The target is the tetracyclin repressor-like C-terminal domain-containing protein from Halopseudomonas pachastrellae.

Target sequence: MHVVSPSLVSPEQRFAAALKQAQAAGEIRPEVDCDRLARLLQAQVIGLRCFTERATDAAHFVELAEDMGALLATYLTP

Starting nanobody, numbered sequentially along the chain: QVQLVESGGGLVQAGGSLRLSCAASGSIFLFAIWGWYRQAPGKQRELVAAITPEDITSYADSVKGRFTLSRDNAKNTVYLQMNSLKPEDTAVYYCNVRFRDQYWGQGTQVTVSS

Computed backbone of the complex, before any changes:
């Protein structure tokens, strides 16, 4: 069996690692499941990429990204 | 508080390139949106480019294909690589960070001579 591994960590795995580091530093509440949050971030990435592929001005992109960030802010330590 | 320091502006000939930098001092926002805006004399400030924490970028039509926005998380810095500059790109360029609050830099002048 020959396996070609690019040794690349998936975007979701990179998000999960960064979130766990932030949680350990006290920036994200300790009860948050960072693997689940990483999947939510991946869904956001897919949505933002689809949005940018449509003929939509950058101001609307910023508004959407800001709103998505505000929803994610509920996971941060107050 | 977050303070933003822009650098890299200057005078350049049409067709030339500049790289703007914006470094944040203070706390970093995990979900913050970084952006560059510009304002030419007598005109309204306009969005040039924005980048998300996931490195998704969006560009104004007038700069698409010529400007590239990137981020270095380790340095808490974003970069705007401006290629194929035109006289109409002449403006003061402002760095912006958005999350709960907005933070603006002081601006850096870019002048493109013909």
């Amino acid at each position: 069996m020959h396996v070609v591994s690019p040794s690349l960590v998936s975007p979701e795995q990179r998000f999960a690692a960064a979130l766990k580091q932030a949680q350990a530093a006290g920036e994200i509440r300790p009860e948050v499941d960072c693997d689940r949050l990483a999947r939510l971030l991946q869904a956001q990435v897919i949505g933002l990429r689809c949005f940018t592929e449509r003929a939509t001005d950058a101001a609307h992109f910023v508004e959407l990204a800001e709103d998505m960030g505000a929803l994610l802010a509920t996971y941060l330590t107050p | 508080q977050v303070q933003l320091v822009e650098s890299g502006g200057g005078l350049v000939q049409a067709g030339g390139s500049l790289r703007l930098s914006c470094a944040a001092s203070g706390s970093i926002f995990l979900f913050a949106i970084w952006g560059w805006y510009r304002q030419a004399p007598g005109k309204q400030r306009e969005l040039v480019a924005a980048i998300t924490p996931e490195d998704i970028t969006s560009y104004a039509d007038s700069v698409k294909g010529r400007f590239t926005l990137s981020r270095d998380n380790a340095k808490n810095t974003v970069y705007l690589q401006m290629n194929s500059l035109k006289p109409e790109d002449t403006a003061v360029y402002y760095c912006n960070v958005r999350f709960r609050d907005q933070y603006w830099g002081q601006g850096t002048q870019v002048t493109v001579s013909s």

Every structure and binding effect described here is a computational prediction, not a measurement.

The first mutant combines Y59I in CDR2 with F99N in CDR3, and its predicted affinity matches that of the parent sequence. Y59 only grazes the target's A58, while F99 rests against its A73 and L76. Neither new residue keeps a steady contact, suggesting that these interactions are dispensable here.

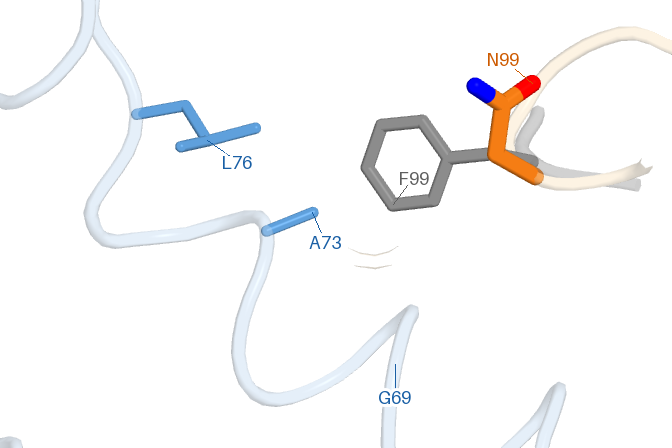
F99N near target G69, A73 and L76, with the old side chain gray, the new one orange and target residues blue. Here and below, any dashes link polar atoms that lie close in one sampled model; the discussion ignores those that don't recur across predictions.

With R100S introduced in CDR3, predicted affinity falls. The arginine only brushes target A73 and L76, and the serine mutant cannot be placed reliably on the target. Such light contacts do not explain the loss.

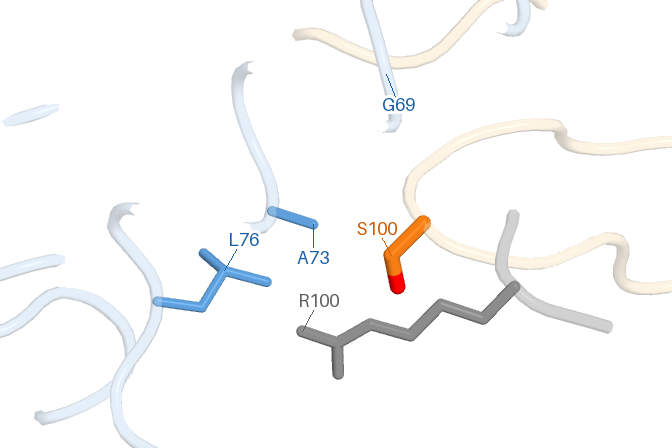
R100S with target G69, A73 and L76.

Pairing F31W in CDR1 with S58D in CDR2 brings no real change in computed binding. F31 sits against target L41, L72 and L76, whereas the tryptophan lies against L19 instead. The aspartate keeps the serine's contact with target F61 and adds A58. The separate effects of these replacements cannot be read from this mutant.

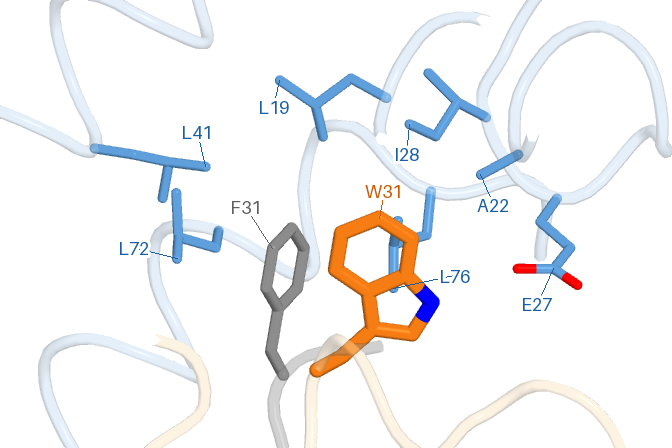
F31W among target residues including L19, L41, L72 and L76.

The verdict on E54Y in CDR2 is neutral for predicted binding. The tyrosine keeps the glutamate's contacts with target F15 and V45 and adds L41, while the binder's S58 picks up target A58. An aromatic ring looks suited to these nonpolar neighbors, but the extra contact brings no evident benefit.

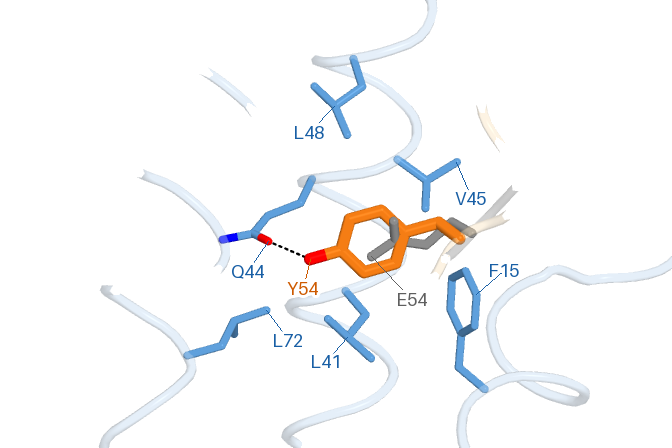
E54Y with target residues including F15, L41 and V45.

For F31M with A50R, modelled affinity declines from the parent sequence. F31 loses the ring it sets against the target's leucines, and CDR2's A50, just within reach of target F61 and V62, becomes long and charged. No trustworthy binding arrangement emerges, and either replacement could be responsible.

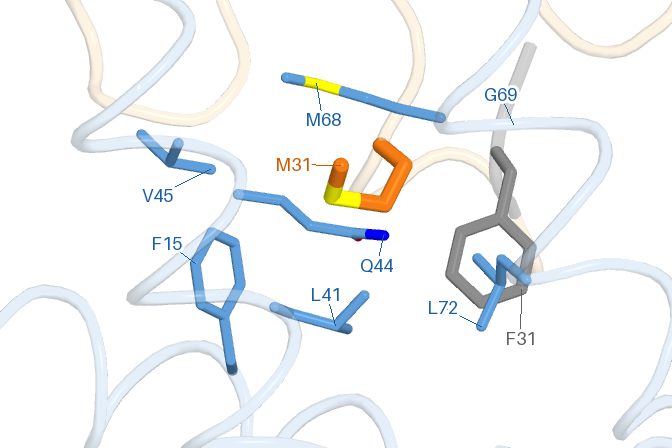
F31M with target residues including L41, V45, M68 and L72.

With I33S in CDR1, the binder's expected affinity drops. The isoleucine lies against target A65 and E66, and the mutant's position on the target is uncertain. A small polar serine probably cannot cover this stretch of helix as isoleucine does.

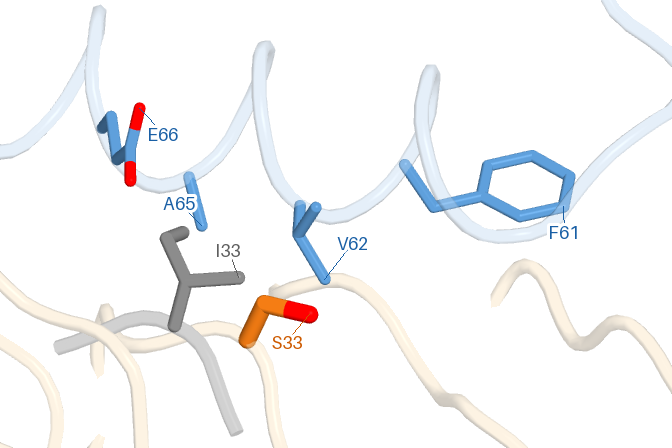
I33S with target F61, V62, A65 and E66.

Computed binding is about unchanged for T57S in CDR2 with R98N in CDR3. Binder position 57 skims target T52 and F61 either way. R98 contacts target V62 and forms a salt bridge with E66, while the asparagine hydrogen-bonds to E66 instead. A neutral partner may suffice, though new contacts from binder S58 and R100 could also compensate.

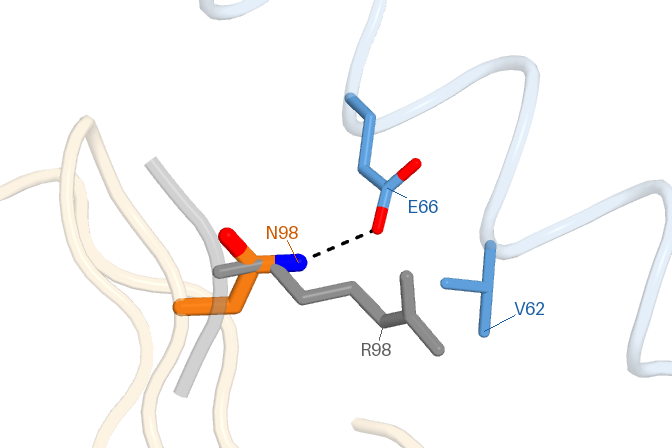
R98N with target V62 and E66.

F31W on its own is predicted to be strongly stabilizing, and this mutant becomes the parent sequence. The tryptophan keeps target L41 and L72, gives up L76, and reaches V45, L48, M68 and G69. It also hydrogen-bonds to the backbone of target A65. Nearby, binder F29 gains target L72, and binder L30 gains F15 and L19.

The larger ring seems to fill a hydrophobic pocket between helices, with an NH to donate the hydrogen bond that phenylalanine cannot. The earlier tryptophan sat differently, so S58D may have masked its benefit.

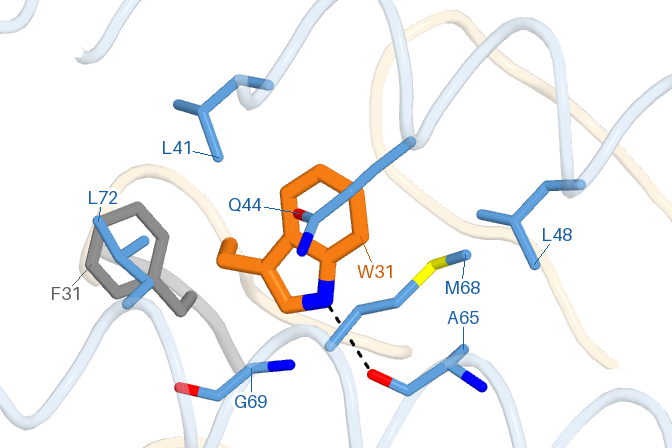
F31W with target residues including L41, L48, A65, M68, G69 and L72.

Predicted affinity slips below the parent sequence with F29H in CDR1. The phenylalanine nestles against target I28, L72 and L76, but histidine only grazes E27 and L76. Binder L30 also loses target F15 and L19. A smaller, more polar ring appears to suit this greasy patch poorly.

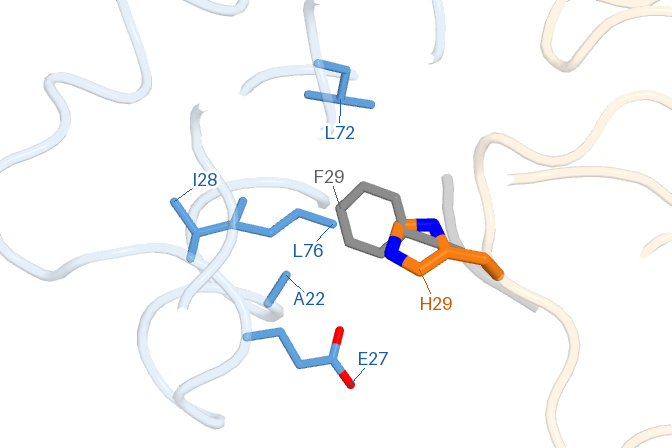
F29H with target A22, E27, I28, L72 and L76.

With I56T and S58G introduced in CDR2, modelled affinity falls steeply. In the parent sequence, I56 spans target V45, L48, R49 and F61, and S58 meets A58 and F61. The mutant has no dependable placement. Both replacements remove side-chain bulk near F61, a plausible cause, but their shares are unknown.

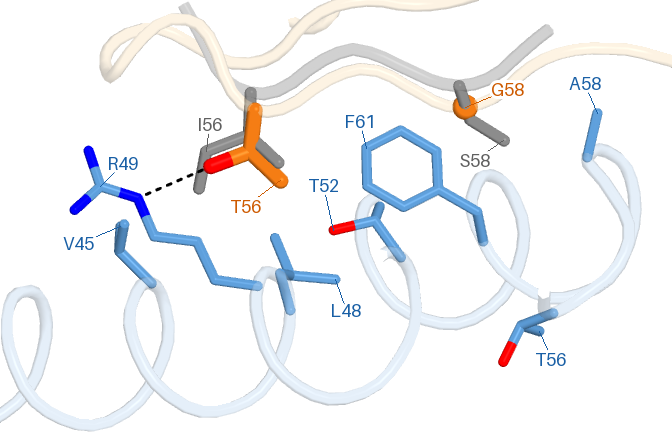
I56T and S58G with target residues including V45, L48, R49, A58 and F61.

The binder replacements I28V and T52A increase computed affinity, and both pass into the parent sequence. CDR1 position 28 has no steady target contact before or after. In CDR2, the alanine keeps target F61 but lets go of L48. Binder W31 gains target Q44, while I33 loses E66. A smaller residue at 52 might let the loops settle better, but neither replacement is tested alone.

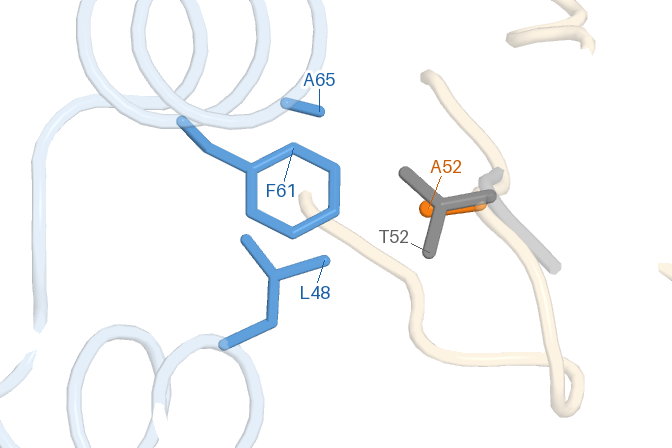
Binder T52A with target L48, F61 and A65.

F29D with S58G is predicted to destabilize binding. The aspartate abandons the phenylalanine's contacts with target L72 and L76, and the glycine is left skimming A58 and F61. Binder L30 also comes away from target F15, A18 and L19. A charge beside leucines is likely unfavorable, though the glycine may contribute too.

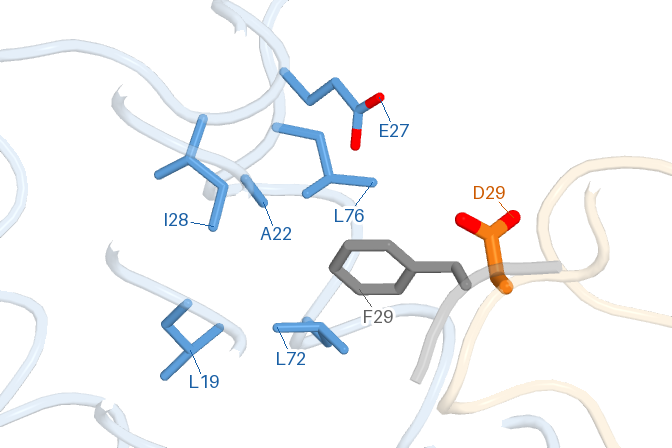
F29D with target residues including I28, L72 and L76.

W31H with R100M shows a large predicted decline from the parent sequence. Histidine touches target F15, L41 and L72, but loses the rest of tryptophan's pocket and the hydrogen bond to A65. Methionine keeps the arginine's contact with target L76 and adds A73. The underfilled pocket is the likelier cause, although the pairing leaves that unproven.

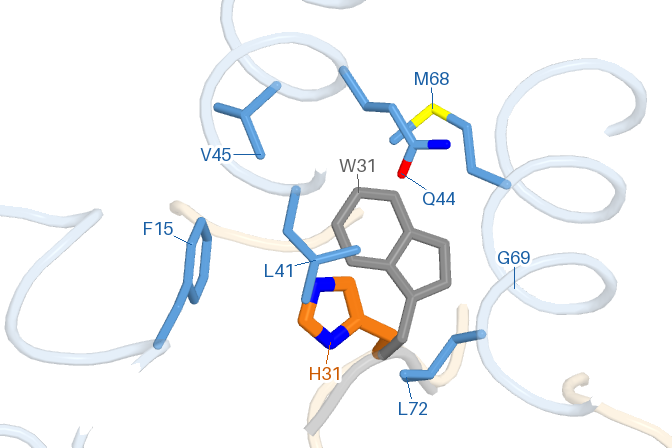
W31H with target residues including F15, L41, V45, M68 and L72.

With S58N introduced, expected affinity goes down. Asparagine meets the same target residues as serine, A58 and F61, yet binder W31 loses target L48 and binder P53 loses F15. The larger side chain may nudge the binder out of place, which would also fit the behavior of the S58D mutant.

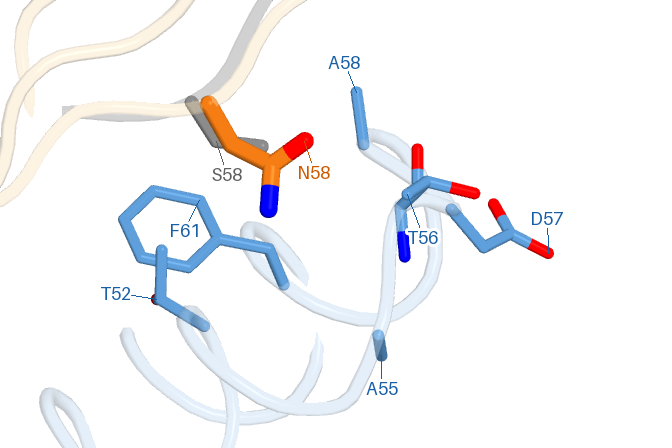
S58N with target residues including T52, D57, A58 and F61.

A50I in CDR2 sharply decreases computed binding. Isoleucine adds target V62 to the alanine's contact with F61, but W31 loses target L48 and its hydrogen bond to A65, and binder L30 loses F15. Extra bulk here probably displaces CDR1, costing more than the new contact returns.

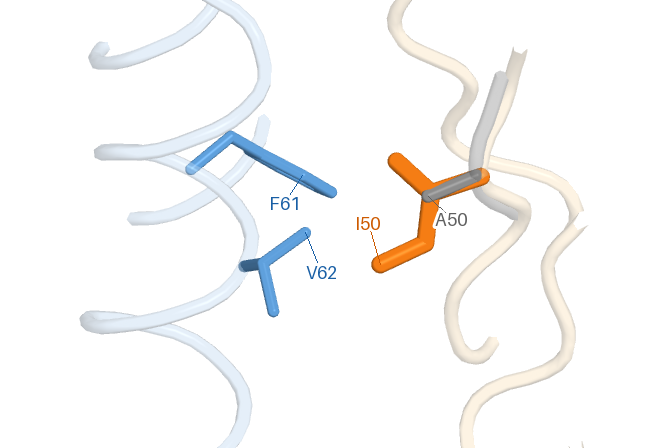
A50I with target F61 and V62.

A52V with R98S comes out neutral for predicted binding. Valine touches target F61 just as alanine does. Serine trades the arginine's salt bridge for a hydrogen bond to target E66 and drops V62, while binder I33 regains E66 and Q102 hydrogen-bonds to it. Again, neutral polar groups seem able to satisfy this glutamate.

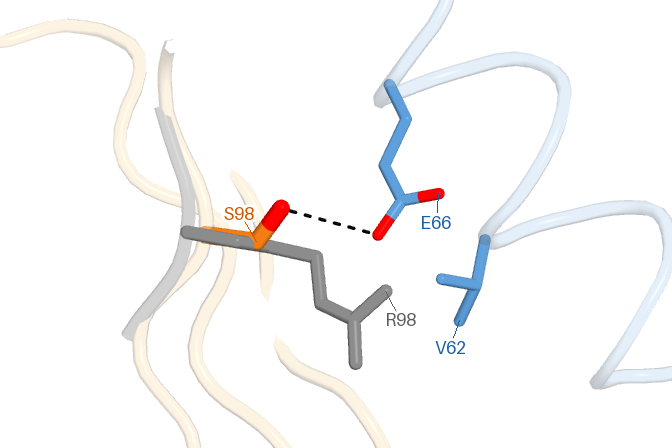
R98S with target V62 and E66.

For W31S with F99Q, modelled affinity lies far below the parent sequence. Serine leaves the tryptophan's pocket empty, only brushing target L72. Glutamine holds none of F99's contacts with target G69, L72, A73 and L76. Since F99N was tolerated in an earlier pairing, losing W31 probably matters more, but this mutant cannot separate them.

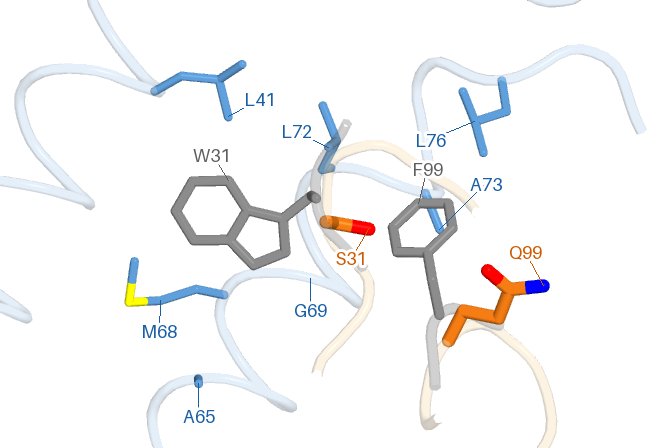
W31S and F99Q with target residues including L41, A65, M68, L72 and L76.

With F29M introduced, predicted affinity weakens. Methionine loses target L72 and only just reaches L76. Binder L30 slips off target A18 and L19, and W31 off L48. Hydrophobicity alone appears insufficient, and phenylalanine's broad, rigid ring may help hold CDR1 in position.

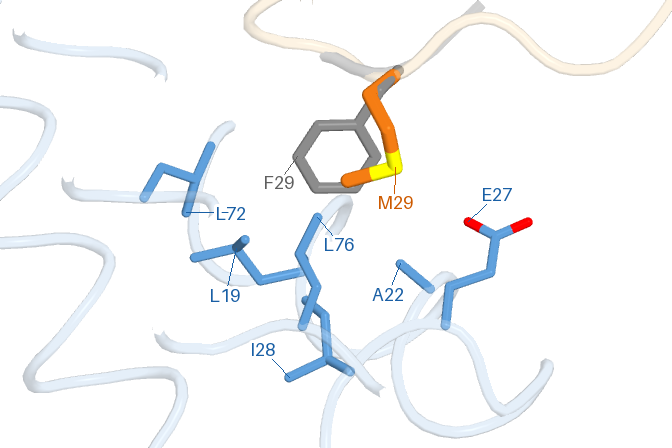
F29M with target residues including L19, I28, L72 and L76.

The best design carries I28V, F31W and T52A. It is predicted to bind far better than the starting nanobody, with moderate confidence in the modelled interface.

Final sequence: QVQLVESGGGLVQAGGSLRLSCAASGSVFLWAIWGWYRQAPGKQRELVAAIAPEDITSYADSVKGRFTLSRDNAKNTVYLQMNSLKPEDTAVYYCNVRFRDQYWGQGTQVTVSS

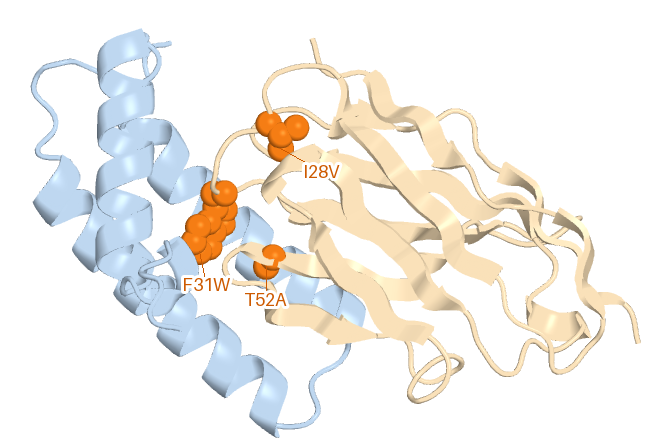
The final complex, with the target pale blue, the binder pale orange and side chains that differ from the start as orange spheres.

The predictions favor a binder that covers this target's hydrophobic helical surface, led by CDR1. Tryptophan at 31 fills the pocket around target L41, V45, L48, M68 and L72 and hydrogen-bonds to the backbone of A65. It is best flanked by phenylalanine at 29, against target L72 and L76, and isoleucine at 33, against A65. Binder L30, never varied, covers target F15, A18 and L19.

Around target F61, the predictions favor a close fit in CDR2: alanine at 50, a compact residue such as alanine at 52, serine at 58 and, less certainly, isoleucine at 56. Binder positions 54, 98 and 99 look more forgiving, with target E66 accepting either a salt bridge or hydrogen bonds, while arginine fares better than serine at 100. The predictions argue against smaller or more polar residues at 29, 31 and 33, and against added bulk at 50 or 58, where a local contact can come at the expense of the tryptophan's fit.